Scientist: The target is the Nocardia UPF0102 protein NDR86_10420: MADKLALGAFGERLAARHLRAAGMRIVDRNWRCRYGELDLIARDAAVTAFVEVKTRTGLSFGRPAEAVTRAKQQRIRRLALLWLAEHPGPRRRIRFDVVSVLVLPDRPAVVEHLEAVF

The starting binder is a nanobody, numbered sequentially along its chain: QVQLQQSGGGLVQAGGSLRLSCAASGRTSEIGAMGWFRQAPGKEREFVGGINLRFSALTYADSVRGRFTISRDDAKATVYLQMNSLKPEDTAVYYCATAGSDADFDLPEGADIWGQGTQVTVSS

Predicted starting complex, target first:
């Protein structure tokens, strides 16, 4: 559905804003290769974070029940290795984060950042 | 094309309130987001807050959250910034701006059209 894709893209922009406000730099977004895609990749002096973004509306969700599946976690780890191979640089710790974005009509969006969740 | 006409602003004492308006004219149906940036002397233009019109989603800079409120009047293609509990550090030229619905509107580079700017001065 075009609206679902547009909502997801909007949520990713809100997540990127959150990460920038937290002092990170967005070094890549929507990175794709033949094996899959990564939502956001952010850095500070210590960390490269691979960030999965989950966007929902208040009308669509009563509870956060959408953990990243084990299969998705393994795919993200493999994609992270491929990304790192293409972007050599100083050593940083690798971290896998989730940013959950709740979009509410006529109210500030709610952004929850879960660091190092897998 | 789209033109933006700003109004409001001026001088107010700390703790006071002001309301800014930004009226769009022209091909306004193509506007995806509207909002405000501000620029204090010697500083970079910074995001204050905005609204994504497709999702009615509001975003505010942390420095103004809880004090500033954005609202809109779709019939007039106008967005308002209600500024309460003003502080001297809010002193700046305020610019309204538009963007497409898929832009990073919290960045000046994401904006398409800018208003002329309105001075807000908050005295202590």
């Amino acid at each position: 559905m075009a609206d679902k894709l547009a909502l997801g893209a909007f949520g990713e922009r809100l997540a990127a804003r959150h990460l920038r406000a937290a002092g990170m730099r967005i070094v890549d977004r929507n990175w794709r290769c033949r094996y899959g895609e990564l939502d956001l990749i952010a850095r500070d002096a210590a960390v490269t974070a691979f960030v999965e973004v989950k966007t929902r509306t208040g009308l669509s969700f009563g509870r956060p029940a959408e953990a990243v599946t084990r299969a998705k976690q393994q795919r993200i780890r493999r994609l992270a290795l491929l990304w790192l191979a293409e972007h050599p640089g100083p050593r940083r710790r690798i971290r896998f984060d989730v940013v959950s974005v709740l979009v509410l009509p006529d109210r500030p969006a709610v952004v929850e950042h879960l660091e190092a969740v897998f | 094309q789209v033109q933006l006409q700003q109004s409001g602003g001026g001088l107010v004492q700390a703790g006071g309130s002001l309301r800014l308006s930004c009226a769009a004219s022209g091909r306004t149906s193509e506007i995806g987001a509207m909002g405000w940036f501000r620029q204090a002397p010697g500083k970079e233009r910074e995001f204050v807050g905005g609204i994504n019109l497709r999702f009615s989603a509001l975003t505010y800079a942390d420095s103004v959250r809880g004090r500033f409120t954005i609202s809109r009047d779709d019939a007039k293609a106008t967005v308002y910034l209600q500024m309460n509990s003003l502080k001297p550090e809010d002193t700046a030229v305020y610019y309204c701006a538009t963007a497409g619905s898929d832009a990073d509107f919290d960045l000046p580079e994401g904006a398409d059209i800018w208003g002329q700017g309105t001075q807000v001065t908050v005295s202590s």

How does it sit?

Colleague: Against a helix and a nearby loop. In binder CDR2, Phe55 rests on the target's Ala6, Leu7 and Phe10, Arg54 pairs with target Asp3, and the backbone hydrogen-bonds to target Asp106, Arg107 and Ala109. The acidic CDR3 faces target Arg13, Arg17, Arg20 and Arg29. All structures and binding effects here are computed estimates that only experiments could confirm.

Scientist: Take p.Leu58Thr/p.Gly110Asn. Binder Leu58 lies against target Asp106 and Arg107, while CDR3's Gly110 has no steady contact. Any predicted binding penalty?

Colleague: None; it's a predicted bonus, so this mutant becomes the running best. Thr58 keeps the backbone bond to target Ala109, and its hydroxyl bonds to target Arg107's backbone. Binder Ser56 gains a hydrogen bond to target Asp106, though binder Tyr60 loses one to target Arg17. A polar side chain plausibly suits this exposed backbone, but Asn110, despite making no steady contact, may contribute.

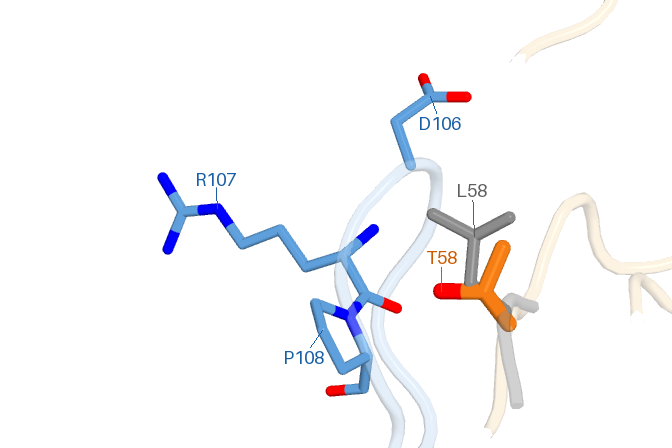
Change p.Leu58Thr beside target Asp106, Arg107 and Pro108, with the old side chain gray, the new one orange and target residues blue. The close-ups each come from a single predicted structure, whose polar contacts are dashed; the text goes by what most predictions agree on, which may be fewer bonds.

Scientist: Binder Phe55 covers target Ala6, Leu7 and Phe10, and binder Leu107 leans on target Arg20. How would p.Phe55Met/p.Leu107Pro change modelled engagement?

Colleague: It weakens predicted engagement greatly, leaving no reliable placement. Methionine lacks the flat ring that seems to suit that hydrophobic patch, and proline could distort CDR3.

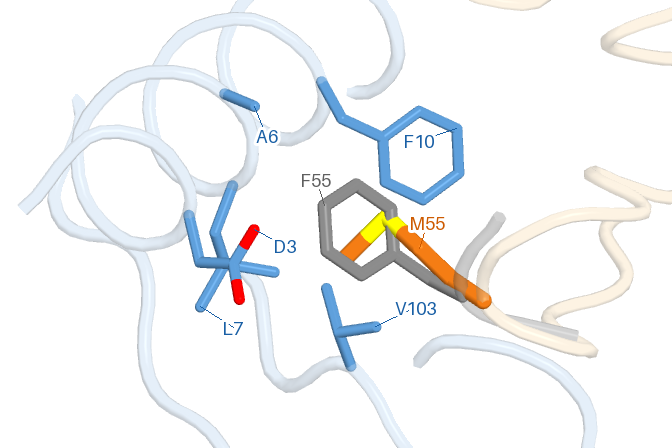
Change p.Phe55Met, overlaid on the earlier pose, near target Ala6, Leu7 and Phe10.

Scientist: Tyrosine keeps a ring on that patch, and binder Asp102 only grazes target Arg13. True or false: compared with the running best, p.Phe55Tyr/p.Asp102Glu changes predicted binding very little.

Colleague: False; predicted binding deteriorates sharply, and the docking becomes uncertain. Both changes look conservative, but tyrosine may bury a hydroxyl among nonpolar groups, or the longer glutamate may unsettle CDR3.

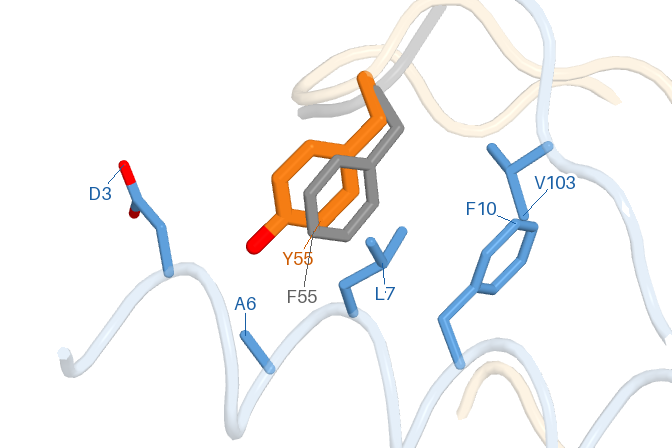
Change p.Phe55Tyr, overlaid on the earlier pose, near target Ala6, Leu7 and Phe10.

Scientist: Binder Ser56 bonds to target Asp106 through both backbone and side chain, and binder Leu107 touches target Arg20. Does p.Ser56Met/p.Leu107Thr improve predicted binding, or is it a liability?

Colleague: It's a large predicted liability, with no dependable pose. Threonine offers less surface to the arginine's aliphatic stem, which could matter, though its effect can't be separated from methionine's.

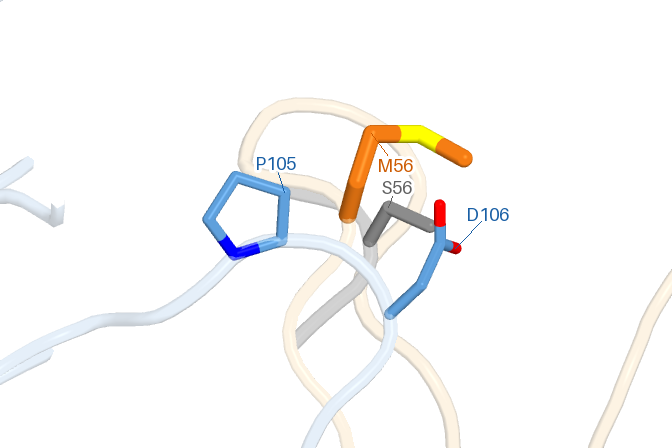
Change p.Ser56Met beside target Pro105 and Asp106.

Scientist: Binder Asp102 brushes target Arg13, while binder Asp106 forms salt bridges with target Arg17 and Arg20. Would p.Asp102Phe/p.Asp106Gly outcompete the running best?

Colleague: No, it is predicted to lose badly, and no trustworthy complex emerges. Stripping negative charge from a loop facing arginines is the likely cost, and glycine may also loosen that loop.

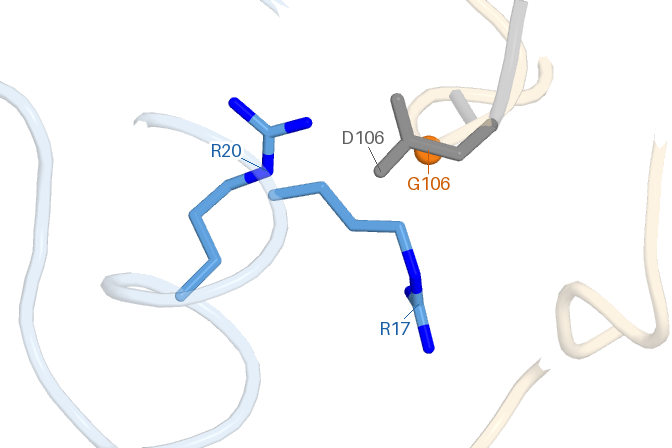
Change p.Asp106Gly, overlaid on the earlier pose, near target Arg17 and Arg20.

Scientist: Binder Arg54 pairs with target Asp3, and binder Ser56 bonds to target Asp106. Suppose p.Arg54Leu/p.Ser56Asn were present. Would this become a poorer binder?

Colleague: Yes, a much poorer one by prediction, with its position unresolved. Leucine cannot form the salt bridge, but that loss may not explain so large a drop without asparagine's contribution.

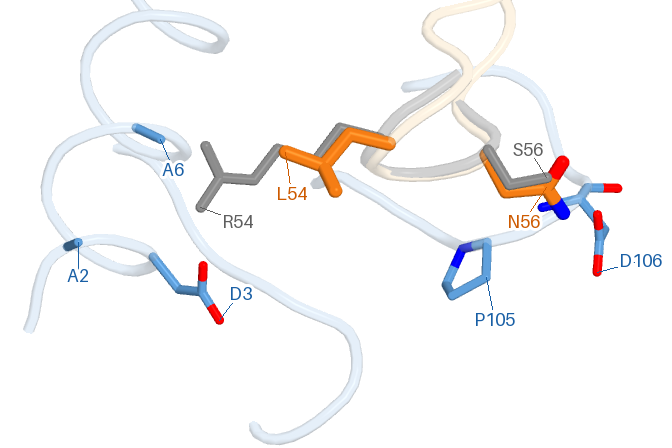
Changes p.Arg54Leu/p.Ser56Asn, overlaid on the earlier pose, near target Asp3, Pro105 and Asp106.

Scientist: Now p.Ser56Leu/p.Asp104Asn. Besides that same serine, it replaces binder Asp104, which touches target Arg13 and pairs with target Arg20 and Arg29. Any penalty?

Colleague: Yes, a heavy predicted penalty, and the binder finds no convincing seat. Asparagine keeps aspartate's shape without its charge, which suggests those arginines want an anion, although Leu56 could share the blame.

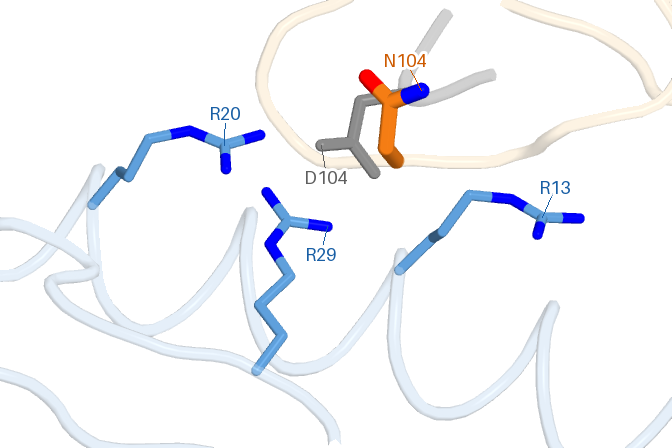
Change p.Asp104Asn, overlaid on the earlier pose, near target Arg13, Arg20 and Arg29.

Scientist: Binder Ala57 and Phe105 both touch target Phe10 in the running best. How would p.Ala57Gly/p.Phe105His change engagement?

Colleague: Modelled engagement weakens severely, with no clear binding mode. Glycine removes a methyl group and histidine is more polar than phenylalanine, so together they probably erode the hydrophobic cover around the target's ring.

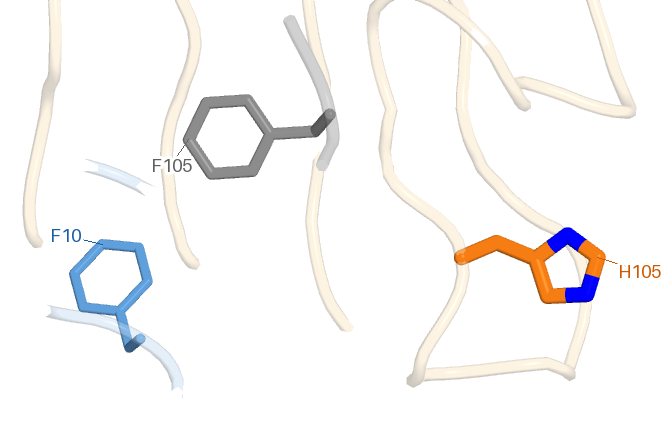
Change p.Phe105His, overlaid on the earlier pose, near target Phe10.

Scientist: Binder Ser56 meets target Asp106, the binder's own Asp106 pairs with target Arg17 and Arg20, and binder Leu107 touches that Arg20. True or false: p.Ser56Arg/p.Asp106Asn/p.Leu107Tyr changes predicted binding very little.

Colleague: False; predicted binding falls steeply, and the arrangement is left in doubt. Removing an acid and adding a base plausibly works against this arginine-rich surface, whatever tyrosine's extra bulk does.

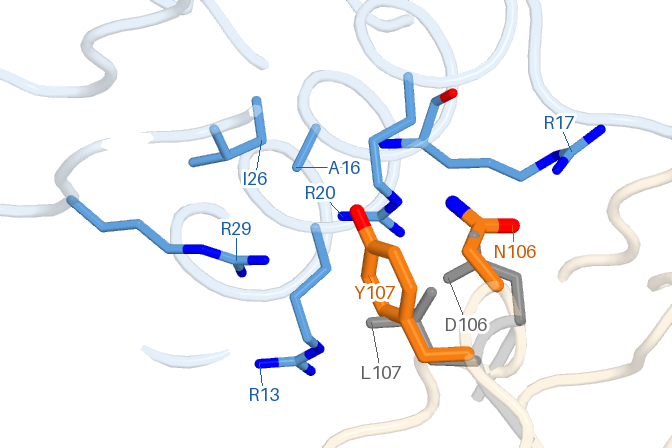
Changes p.Asp106Asn/p.Leu107Tyr, overlaid on the earlier pose, near target Arg17, Arg20 and Arg29.

Scientist: Does p.Ser56Ala/p.Ala103Lys/p.Asp106His improve binding, or is it a liability? It replaces the serine bonded to the target's loop, an alanine skimming target Arg13, and the aspartate paired with target Arg17 and Arg20.

Colleague: The prediction is a major liability, without a credible pose. Lysine would put positive charge near arginines just as histidine removes a compensating negative charge, so repulsion is a reasonable guess.

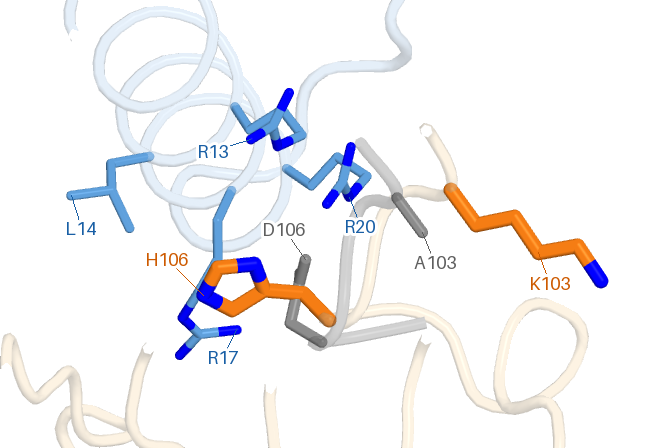
Changes p.Ala103Lys/p.Asp106His, overlaid on the earlier pose, near target Arg13, Arg17 and Arg20.

Scientist: Binder Asn52 and Phe55 both contact target Phe10, and binder Asp106 bridges target Arg17 and Arg20. Would p.Asn52Arg/p.Phe55Tyr/p.Asp106Thr outcompete the running best?

Colleague: No, it is expected to lose by a wide margin, with no settled placement. Arginine and tyrosine may crowd the hydrophobic patch while threonine forfeits the salt bridges. Any of these could be responsible.

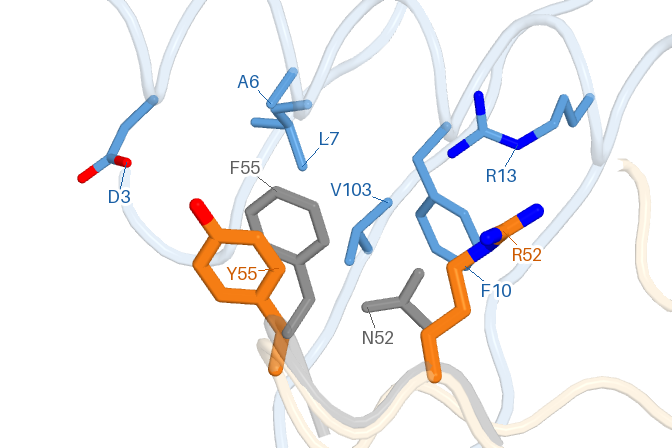
Changes p.Asn52Arg/p.Phe55Tyr, overlaid on the earlier pose, near target Leu7, Phe10 and Arg13.

Scientist: Suppose p.Ser56Tyr/p.Ala57Leu/p.Asp104Gly were present. Those binder positions currently meet target Asp106, target Phe10, and target Arg13, Arg20 and Arg29, respectively. A poorer binder?

Colleague: Yes, far poorer in the prediction, and its docking is unreliable. Leucine may not fit where alanine does, and glycine gives up the salt bridges. Tyrosine's own effect is hidden among these.

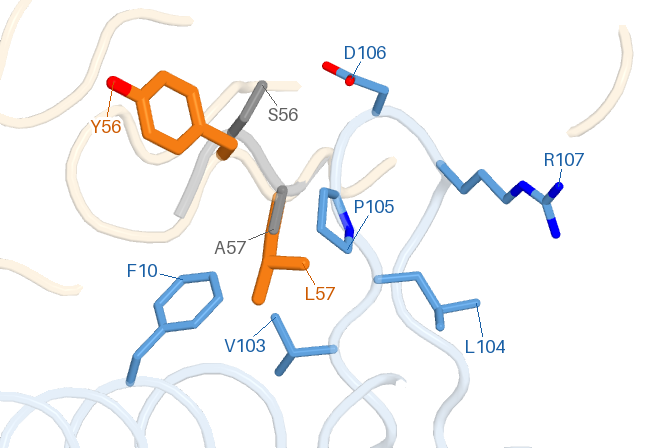
Changes p.Ser56Tyr/p.Ala57Leu, overlaid on the earlier pose, near target Phe10, Pro105 and Asp106.

Scientist: Binder Phe55 sits on the hydrophobic patch, and binder Ser101 has a backbone hydrogen bond with target Arg13. Any penalty from p.Phe55Gln/p.Ser101Glu?

Colleague: Yes, a large computed penalty, with no well-defined complex. Glutamine is probably too polar for the patch. If the added acid helps near the arginines, it doesn't help enough.

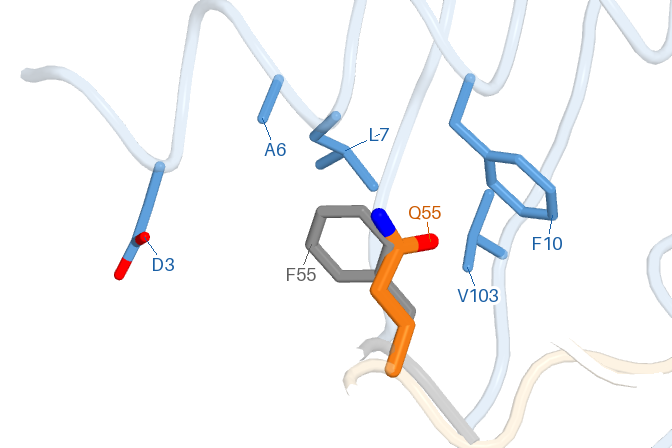
Change p.Phe55Gln, overlaid on the earlier pose, near target Ala6, Leu7 and Phe10.

Scientist: Binder Ala33 in CDR1, Leu53 in CDR2 and Gly100 in CDR3 have no steady target contacts. How would p.Ala33Glu/p.Leu53Arg/p.Gly100Leu change engagement?

Colleague: It strengthens predicted engagement, and this becomes the running best. Glu33 forms a salt bridge with target Arg17, while Arg53 and Leu100 make no steady contact. Binder Thr58 regains backbone pairing with target Arg107, and binder Ser56 trades its side-chain bond for contact with target Pro105. Binder Ser101 and Asp104 let go of target Arg13. The new acid suits this basic face, but the other changes might help by shaping the loops.

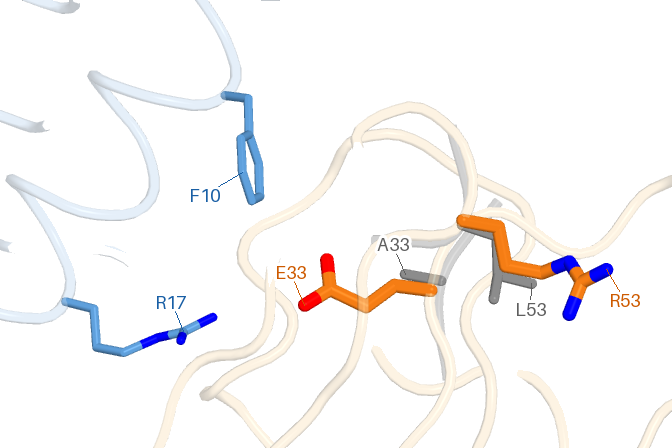
Changes p.Ala33Glu/p.Leu53Arg, shown with target Phe10 and Arg17.

Scientist: Binder Gly32 in CDR1 has no steady contact, and Ser56 now touches target Pro105 and pairs with target Asp106's backbone. True or false: p.Gly32His/p.Ser56Tyr changes predicted binding very little.

Colleague: False; predicted binding improves, making this the running best. Tyr56 keeps both contacts, His32 gains none that lasts, and binder framework Arg72 picks up a salt bridge to target Asp106. An aromatic ring can lie well against proline, though neither change is isolated. Tyr56 also appears in an earlier losing mutant, so its companion changes or the different background probably explain that loss.

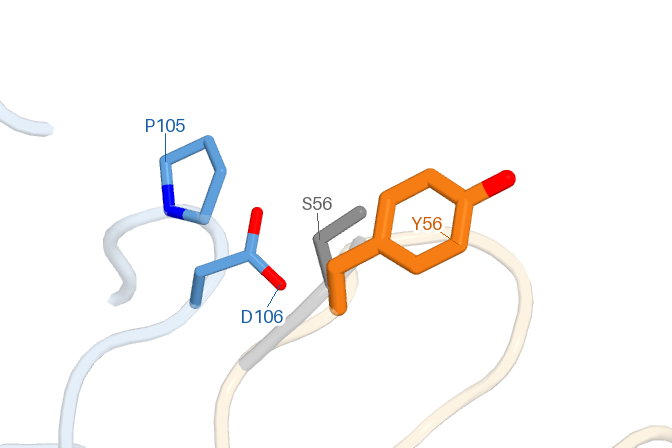
Change p.Ser56Tyr beside target Pro105 and Asp106.

Scientist: Binder Phe55's patch now includes target Val103. Binder Asp104 pairs with target Arg20 and Arg29, and binder Leu107 touches that Arg20. Does p.Phe55Asp/p.Asp104Glu/p.Leu107Phe improve binding, or is it a liability?

Colleague: It's a severe predicted liability, with no believable placement. Burying aspartate in a hydrophobic patch is the obvious suspect, although the larger CDR3 side chains may also fit poorly.

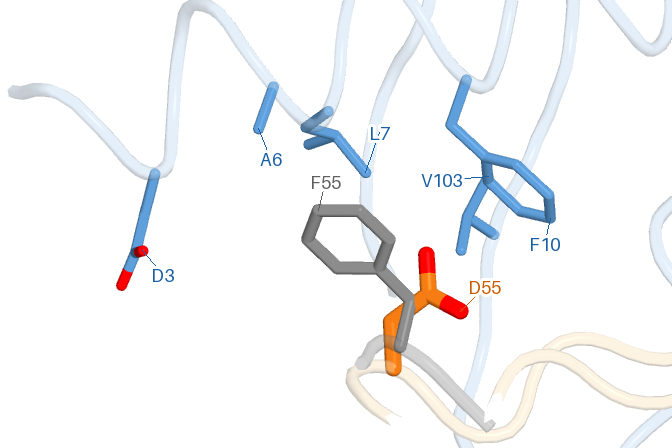
Change p.Phe55Asp, overlaid on the earlier pose, near target Leu7, Phe10 and Val103.

Scientist: Binder Arg54 pairs with target Asp3, and binder Thr58 bonds to the backbone of target Arg107 and Ala109. Would p.Arg54Phe/p.Thr58Phe outcompete the running best?

Colleague: No, it is predicted to lose, though it still docks. Phe54 has no steady contact. Phe58 keeps the backbone pairing and lies against target Asp106 and Arg107, and binder Phe55 reaches target Ala2. That extra packing apparently doesn't repay the lost salt bridge and hydroxyl bond.

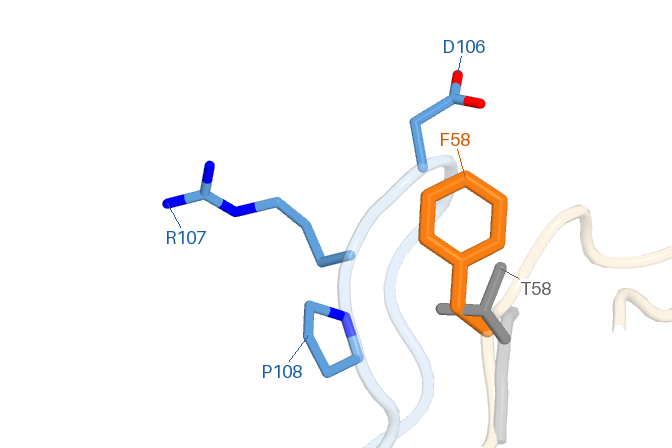
Change p.Thr58Phe beside target Asp106, Arg107 and Pro108.

Scientist: Binder Glu33 now only skims target Phe10 and Arg13, Thr58 bonds to the target's loop, and Leu100 has no steady contact. Suppose p.Glu33Ala/p.Thr58Leu/p.Leu100Gly were present. A poorer binder?

Colleague: Yes, predicted to be far poorer, with no dependable pose. The missing hydroxyl and acid may matter, but the contacts don't explain such a drop, since the starting design docks with all these residues. Their value probably depends on the surrounding changes.

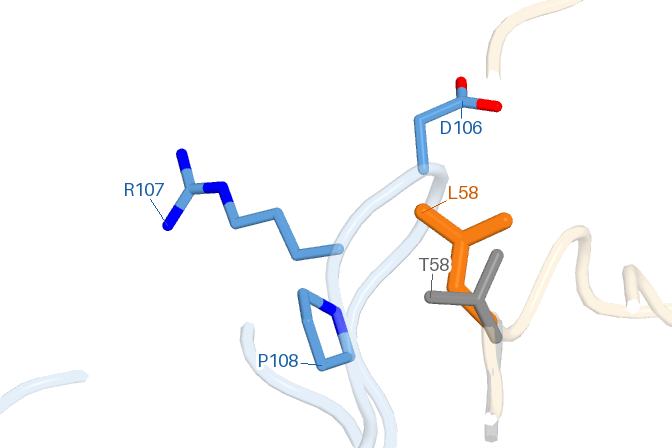
Change p.Thr58Leu beside target Asp106, Arg107 and Pro108.

Scientist: Which design is best overall?

Colleague: The one carrying p.Gly32His/p.Ala33Glu/p.Leu53Arg/p.Ser56Tyr/p.Leu58Thr/p.Gly100Leu/p.Gly110Asn. It has a confidently modelled interface and is predicted to bind far better than the start. Its sequence is: QVQLQQSGGGLVQAGGSLRLSCAASGRTSEIHEMGWFRQAPGKEREFVGGINRRFYATTYADSVRGRFTISRDDAKATVYLQMNSLKPEDTAVYYCATALSDADFDLPENADIWGQGTQVTVSS

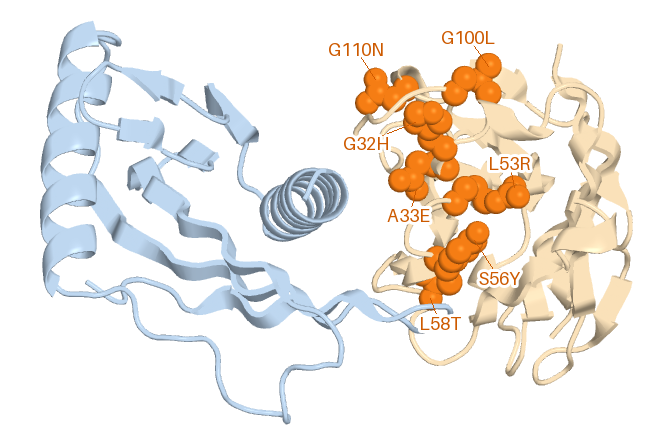
The whole final complex, target pale blue and binder pale orange, with side chains that differ from the start as orange spheres.

Scientist: So what does this target want from a binder?

Colleague: The predictions favor hydrophobic cover over target Ala6, Leu7, Phe10 and Val103, centered on binder Phe55, with Asn52 and a small Ala57 alongside and Phe105 retained. Along the target's loop, they favor backbone pairing from binder positions 56 and 58, with tyrosine against target Pro105 and a threonine hydroxyl toward target Arg107's backbone.

They also favor complementary charge: binder Asp104 and Asp106 facing target Arg17, Arg20 and Arg29, with binder Leu107 against that Arg20, and binder Arg54 and Arg72 meeting target Asp3 and Asp106, respectively. Positions with little contact, including binder Glu33 and Leu100, may still matter.

What to avoid, by these predictions, is replacing Phe55, neutralizing the CDR3 aspartates, or adding positive charge opposite the target's arginines. Every mutant combines changes, so each single-residue preference remains an inference.